How does a small protein cover a greasy patch that has charges along its rim? That is the problem posed by this site on GADD45 beta, the growth arrest and DNA damage-inducible protein, from Centruroides. Its helices expose aliphatic and aromatic side chains among several acidic ones, and our 76-residue helical minibinder must accommodate both kinds.

Target sequence: MVLKNIEDTRKMNSFNSAHLLRELLVEARSEGRVACGVYHAAQIMEKCPSSIMLCILPQNHMDDAETHIHSVLIEAFCFDNNIRLLKVDSEEKLSEILNIPRNSSGRYRQLDYRCVLIKHPKELCSKTVESFIQYYKENYSDAYPQPILELPV

Starting binder: MNEEAEKEFEEILKKYLGDDPSYEEYREILKKTFNKYMKIINEYVTSPEDKEGYSKLVIMHLKIEAKKIREAIEKQ

Here is the predicted structure of the unmutated complex.
């Protein structure tokens, strides 16, 4: 009988979920599977929605009309195409975790972290990906309202 | 300006809802929704690339809605 252990496991998984997402993001970045920005997201969604493993939407700028519009549209698209959607607490924390250099030329255009897509791995799924998919299935697949994940600083 | 997006939207209406009178109310709802979103995009979105991206999102959303409406009516 594991009733007490089930509750403790949920609390531990809740604390571990932010670090699991960090590991997922770092791994995806190293494999070139991260696409940043509303424009890039729209292009990928139009051309190859099946390539999308996860769509990440920061929630801390929702009082801005532009942010609200793309969030509503992207959320609707993900729901209709069975794309995993993950709401996170901060665009700025997301950018810090991803920390993607714009290019090697030294010229910068600020990357857009208002929407971030994670593409499927080209090869076998890593244990990190498998763990995240299991976590998402257990905590987000039927949740309403969908929880907002607090990113680790 | 928005003429390319409007053309794509009209093609979606024609493809999924056609001119069948049973879909007329749904066509008008989708048209109103399209115009509302395009107005907001033109007023609040400043980057030309973002305007294009947002317009694609609107078109994709309305295509899905038109398809769902057709499927729901055909099952009835």
């Amino acid at each position: 009988m594991v009733l007490k252990n089930i509750e403790d496991t949920r609390k531990m998984n809740s604390f571990n979920s932010a670090h699991l997402l960090r590991e997922l993001l770092v791994e995806a970045r190293s494999e070139g599977r991260v696409a940043c920005g509303v424009y890039h997201a729209a292009q990928i969604m139009e051309k190859c929605p099946s390539s999308i493993m996860l769509c990440i939407l920061p929630q801390n700028h929702m009082d801005d009309a532009e942010t609200h519009i793309h969030s509503v549209l992207i959320e609707a698209f993900c729901f209709d195409n069975n794309i995993r959607l993950l709401k996170v607490d901060s665009e700025e924390k997301l950018s810090e975790i991803l920390n993607i250099p714009r290019n090697s030329s030294g010229r910068y255009r600020q990357l857009d972290y208002r929407c971030v897509l994670i593409k499927h791995p080209k090869e076998l799924c890593s244990k990190t990906v498998e763990s995240f998919i299991q976590y998402y299935k257990e905590n987000y697949s039927d949740a309403y309202p969908q929880p907002i994940l607090e990113l680790p600083v | 300006m928005n003429e390319e997006a409007e053309k794509e939207f009209e093609e979606i209406l024609k493809k999924y809802l056609g001119d069948d009178p049973s879909y007329e109310e749904y066509r008008e709802i989708l048209k109103k929704t399209f115009n509302k979103y395009m107005k907001i995009i033109n007023e609040y979105v400043t980057s030309p690339e973002d305007k294009e991206g947002y317009s694609k999102l609107v078109i994709m959303h309305l295509k899905i809605e038109a398809k769902k409406i057709r499927e729901a009516i055909e099952k009835q």

Every structure and outcome here comes from computation rather than measurement. Each trial edits the reference, meaning the best binder so far, and is judged against it.

In the starting binder, Tyr54 on helix 3 nestles against the target's Val38, Glu66, Ile69 and His70, hydrogen bonding to Glu66 and His70. What is the effect of Y54F on binding?

Prediction: Strongly negative. The variant has no reliable bound pose. Only the hydroxyl is removed, so its hydrogen bonding probably helps seat the binder.

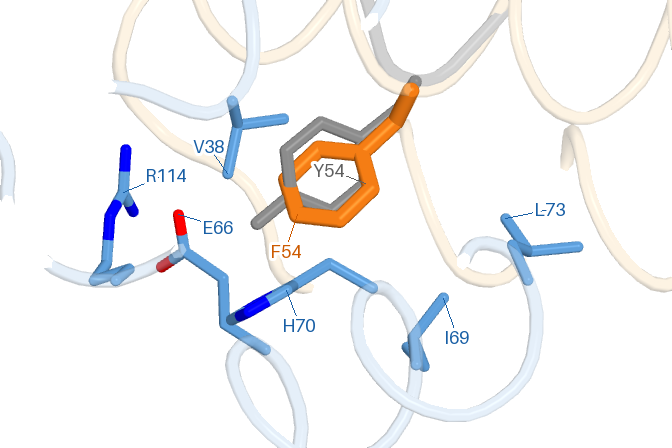
Y54F, with the old side chain in gray, the new one in orange, and target residues including Glu66 and His70 in blue. The close-ups each come from a single predicted structure, whose polar contacts are dashed; some don't hold up in repeat predictions, and the text doesn't count them.

The binder's Glu52 rests against the target's Tyr39. Where does E52S land relative to the reference?

Prediction: On par, so the reference stays. Serine still touches Tyr39, suggesting that this contact needs neither a long side chain nor a negative charge.

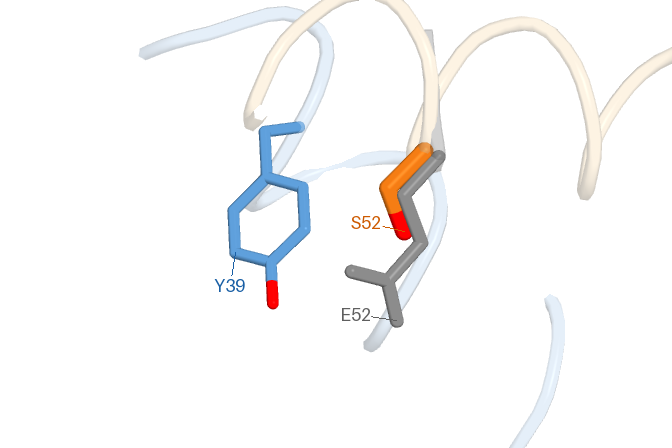
E52S beside the target's Tyr39.

Further along helix 3, the binder's Met60 lies against the target's Met45, Glu46 and Phe77. Would M60L be a gain or a loss for binding?

Prediction: A gain, and the edit is carried forward. Leucine keeps the same partners. Elsewhere, binder Ile64 picks up target Phe77, while binder Tyr54 loses its hydrogen bond to Glu66 and binder Val58 eases off target Leu73. The less flexible leucine may fit this patch more neatly.

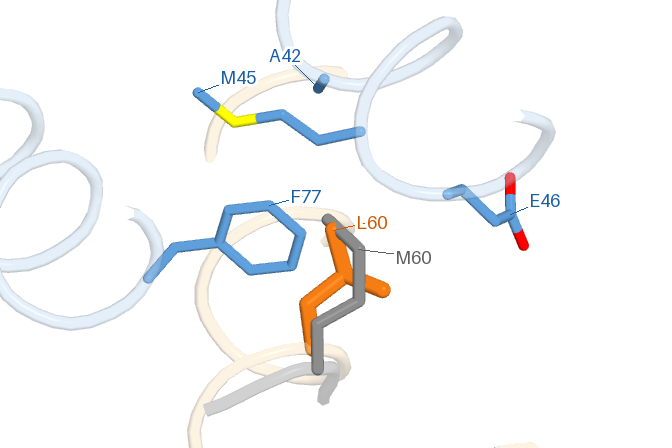
M60L among the target's Ala42, Met45, Glu46 and Phe77.

The binder's Gly53 only grazes the target's Tyr39 and Ala42. How does G53A affect binding?

Prediction: Positively. The reference now carries G53A/M60L. The new methyl group meets target Val38 and Tyr39, probably filling a small gap, and alanine may also steady the helix.

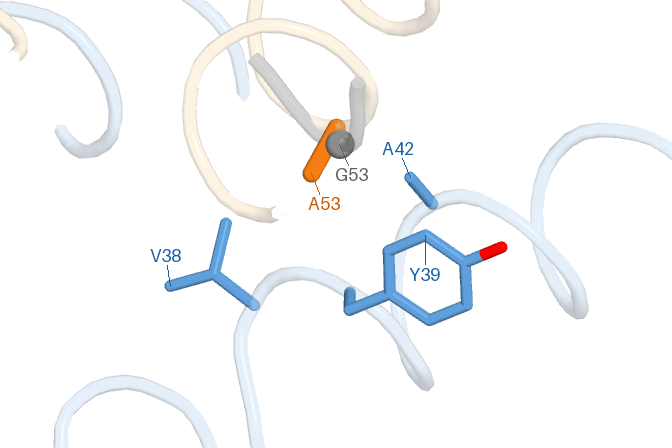
G53A near the target's Val38, Tyr39 and Ala42.

The binder's Leu57 sits among the target's Ala42, Leu73 and Ile74. Where does L57I stand against the reference?

Prediction: Far below it. No convincing complex emerges. Isoleucine is equally large and similarly greasy, but it branches next to the backbone, so shape is the likely problem.

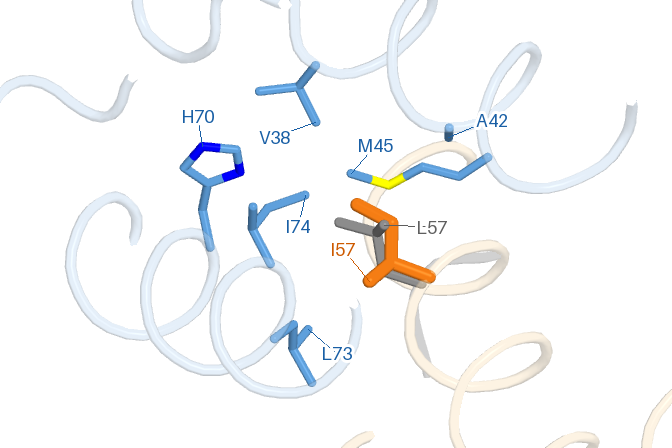
L57I with target residues including Ala42, Leu73 and Ile74.

The binder's Leu60 covers the target's Met45, Glu46 and Phe77. Is L60E a gain or a loss?

Prediction: A large loss. The binder cannot be placed with confidence. Glutamate would bring a charge onto a nonpolar patch and next to another acid, both plausibly costly.

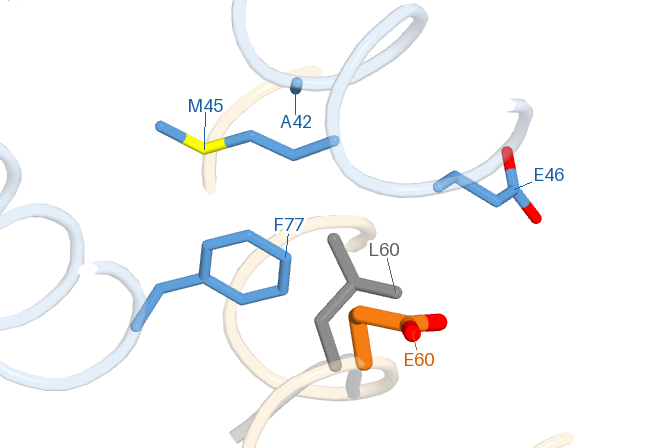
L60E laid onto the reference pose, near the target's Met45, Glu46 and Phe77.

Back at the binder's Glu52, which leans on the target's Tyr39, what does E52K do to binding?

Prediction: The effect is negative. Lysine makes only glancing contact with Tyr39. Since serine is tolerated, the weakened contact or the added positive charge is a likelier cause than losing the acid.

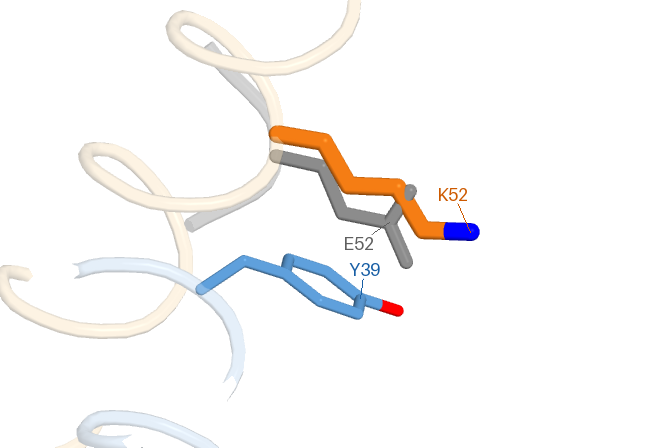
E52K beside the target's Tyr39.

L57Q puts an amide where the binder's leucine meets the target's Ala42, Leu73 and Ile74. Does it land above or below the reference?

Prediction: Far below. The binding arrangement becomes uncertain, probably because these nonpolar side chains cannot satisfy a buried amide. Together with L57I, this suggests that both shape and greasiness matter.

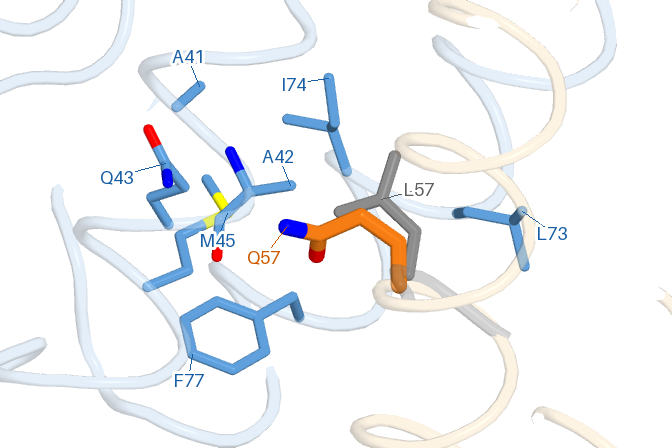
L57Q laid onto the reference pose, with target residues including Ala42, Leu73 and Ile74.

The binder's Asp50 forms a salt bridge with the target's Arg114, but also sits near the target's like-charged Glu66. Would D50A be a gain or a loss?

Prediction: A heavy loss. No dependable pose is found. Alanine removes attraction and repulsion together, and the salt bridge appears to matter more.

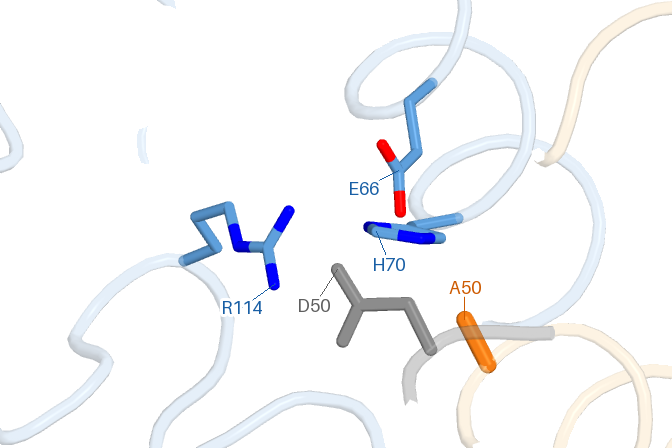
D50A near the target's Glu66, His70 and Arg114.

In the loop before helix 3, the binder's Thr46 makes a backbone hydrogen bond to the target's Glu66. What is the effect of T46V?

Prediction: Neutral, and threonine stays. Valine makes the same bond, as one might expect of a contact that does not use the side chain.

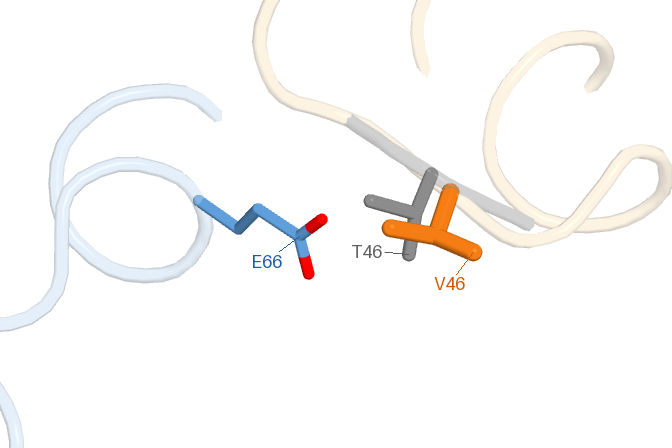
T46V beside the target's Glu66.

The binder's Val58 just brushes the target's Leu73. Where does V58Y land relative to the reference?

Prediction: Far below it. The variant lacks a trustworthy pose, perhaps because an aromatic ring crowds the interface or the binder's own helices.

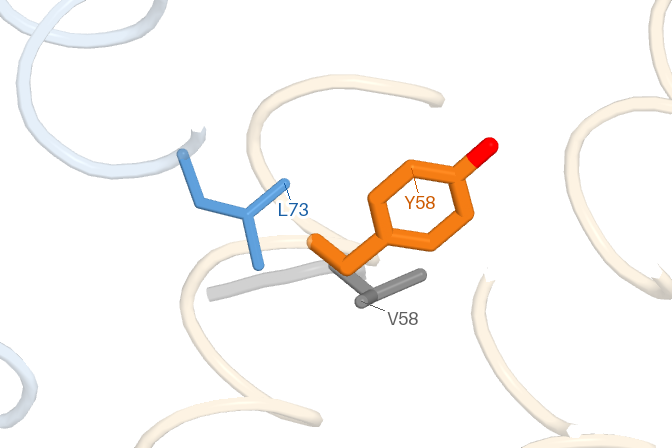
V58Y beside the target's Leu73.

V58A instead shrinks that binder valine, with its light touch on the target's Leu73. Gain or loss?

Prediction: A large loss. Again no clear pose emerges. So faint a contact does not explain this, though valine may be the size that the binder's own packing needs.

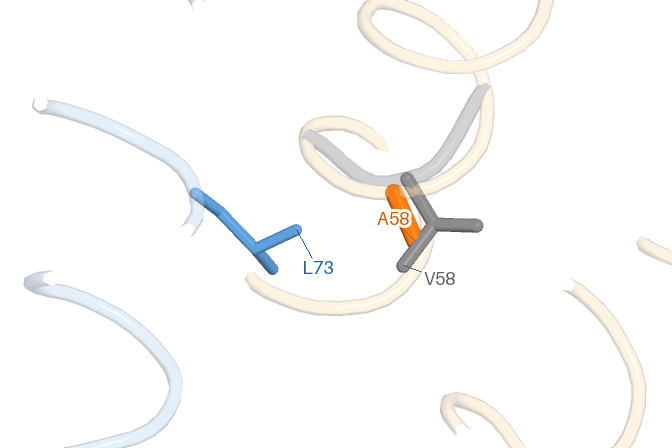
V58A beside the target's Leu73.

The binder's Ala53 tucks against the target's Val38 and Tyr39. What is the effect of A53V on binding?

Prediction: Strongly negative. The pose shifts and valine meets target Ala42 instead. Binder Glu49 leaves Tyr39, while binder Ile64 reaches target Phe79. The gap seems to have room for a methyl group and little more.

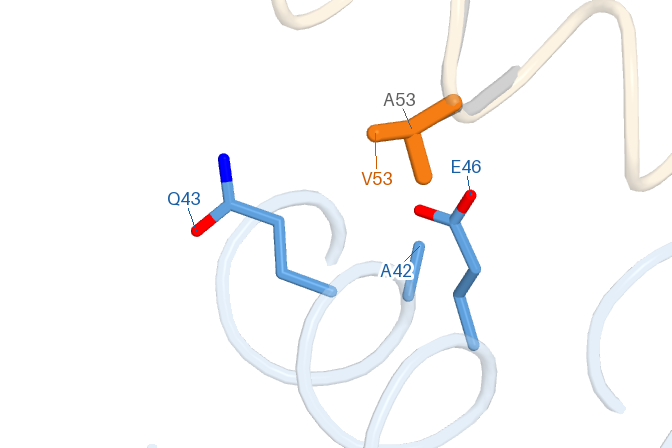
A53V with the old binder laid onto the new pose, near the target's Ala42, Gln43 and Glu46.

D50W puts a large ring in place of the binder aspartate that pairs with target Arg114, near target Glu66. How does it rank against the reference?

Prediction: Far below it. The complex is left poorly defined. Small alanine and bulky tryptophan both fail here, pointing to the missing salt bridge as a shared cause.

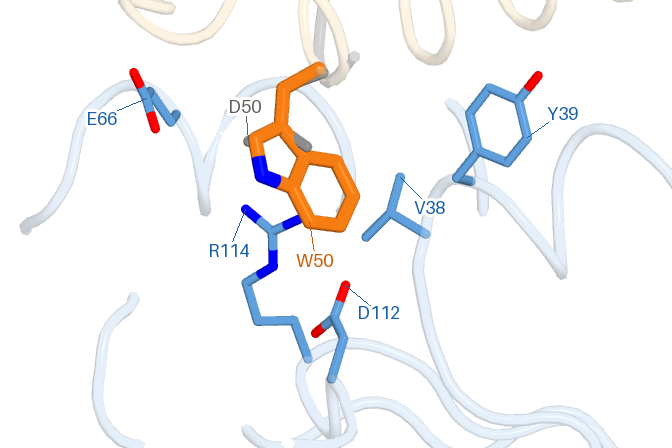
D50W laid onto the reference pose, with target residues including Glu66, Asp112 and Arg114.

Return to the binder's Ala53 and its target neighbours Val38 and Tyr39. Would A53E help or hurt binding?

Prediction: It hurts badly. No credible pose remains. Glutamate probably brings too much bulk to a tight space, along with a charge that is hard to bury.

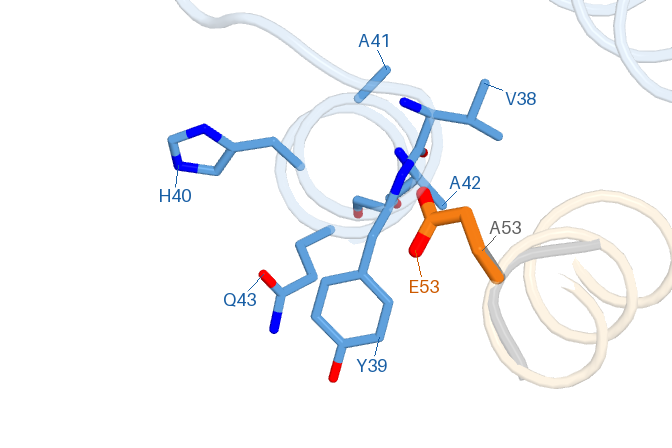
A53E laid onto the reference pose, with target residues including Val38, Tyr39 and Ala42.

The binder's Lys56 lies along the target's Ala42 and Glu46, forming a salt bridge with the latter. What is the effect of K56R?

Prediction: Negative. Arginine keeps the salt bridge but loses the close packing, which suggests that lysine's carbon chain contributes alongside its charge.

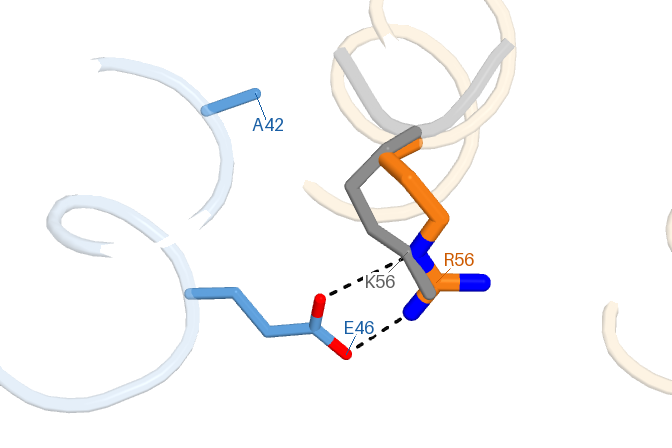
K56R near the target's Ala42 and Glu46.

In the reference, the binder's His61 makes only slight contact with the target's Ala76. Where does H61N land?

Prediction: Far above the reference, which it replaces. Asparagine hydrogen bonds to the backbone of target Leu73 and Phe77 and also rests against Phe77. Its compact amide seems to reach backbone groups that the histidine ring cannot engage.

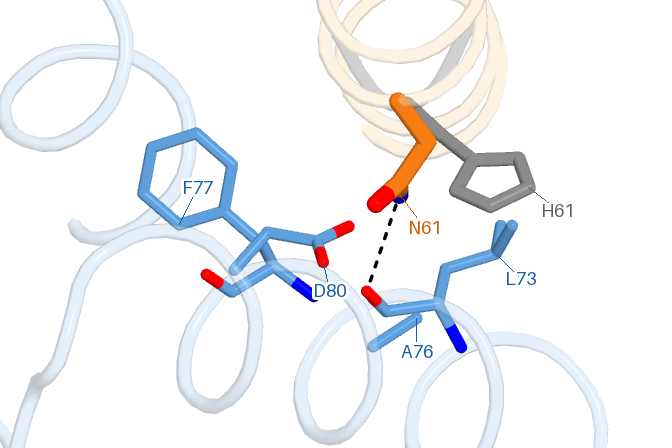
H61N among the target's Leu73, Ala76, Phe77 and Asp80.

The best design overall is G53A/M60L/H61N, predicted to bind far better than the starting binder.

Final binder: MNEEAEKEFEEILKKYLGDDPSYEEYREILKKTFNKYMKIINEYVTSPEDKEAYSKLVILNLKIEAKKIREAIEKQ

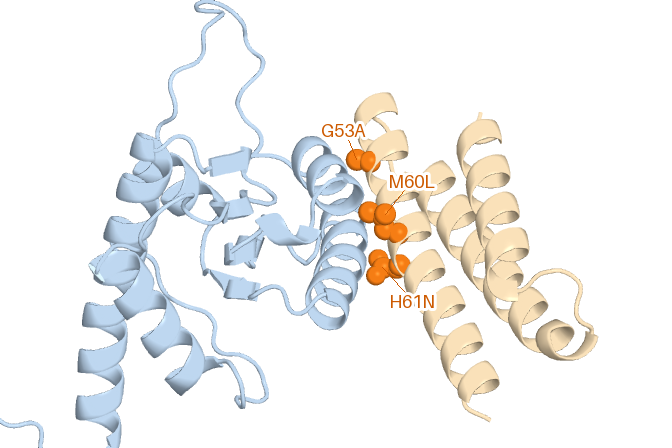
The final complex, with the target in pale blue, the binder in pale orange, and the side chains changed by G53A/M60L/H61N as orange spheres.

So what does this target want? The predictions favor a binder whose helix 3 presents closely fitted nonpolar side chains: alanine at 53 against target Val38 and Tyr39, leucine at 57 against Ala42, Leu73 and Ile74, and leucine at 60 against Met45 and Phe77, with valine retained at 58. Around these they favor precise polar partners. Binder Asp50 pairs with target Arg114, binder Tyr54 with target His70 and the Glu66 backbone, binder Lys56 with target Glu46, and binder Asn61 with the target backbone at Leu73 and Phe77.

The binder tolerates valine at 46 and serine at 52. The predictions argue against side chains larger than alanine at 53, early branching or polarity at 57, resizing 58, an acid at 60, lysine at 52 and arginine at 56, and against giving up either the Asp50 carboxylate or the Tyr54 hydroxyl.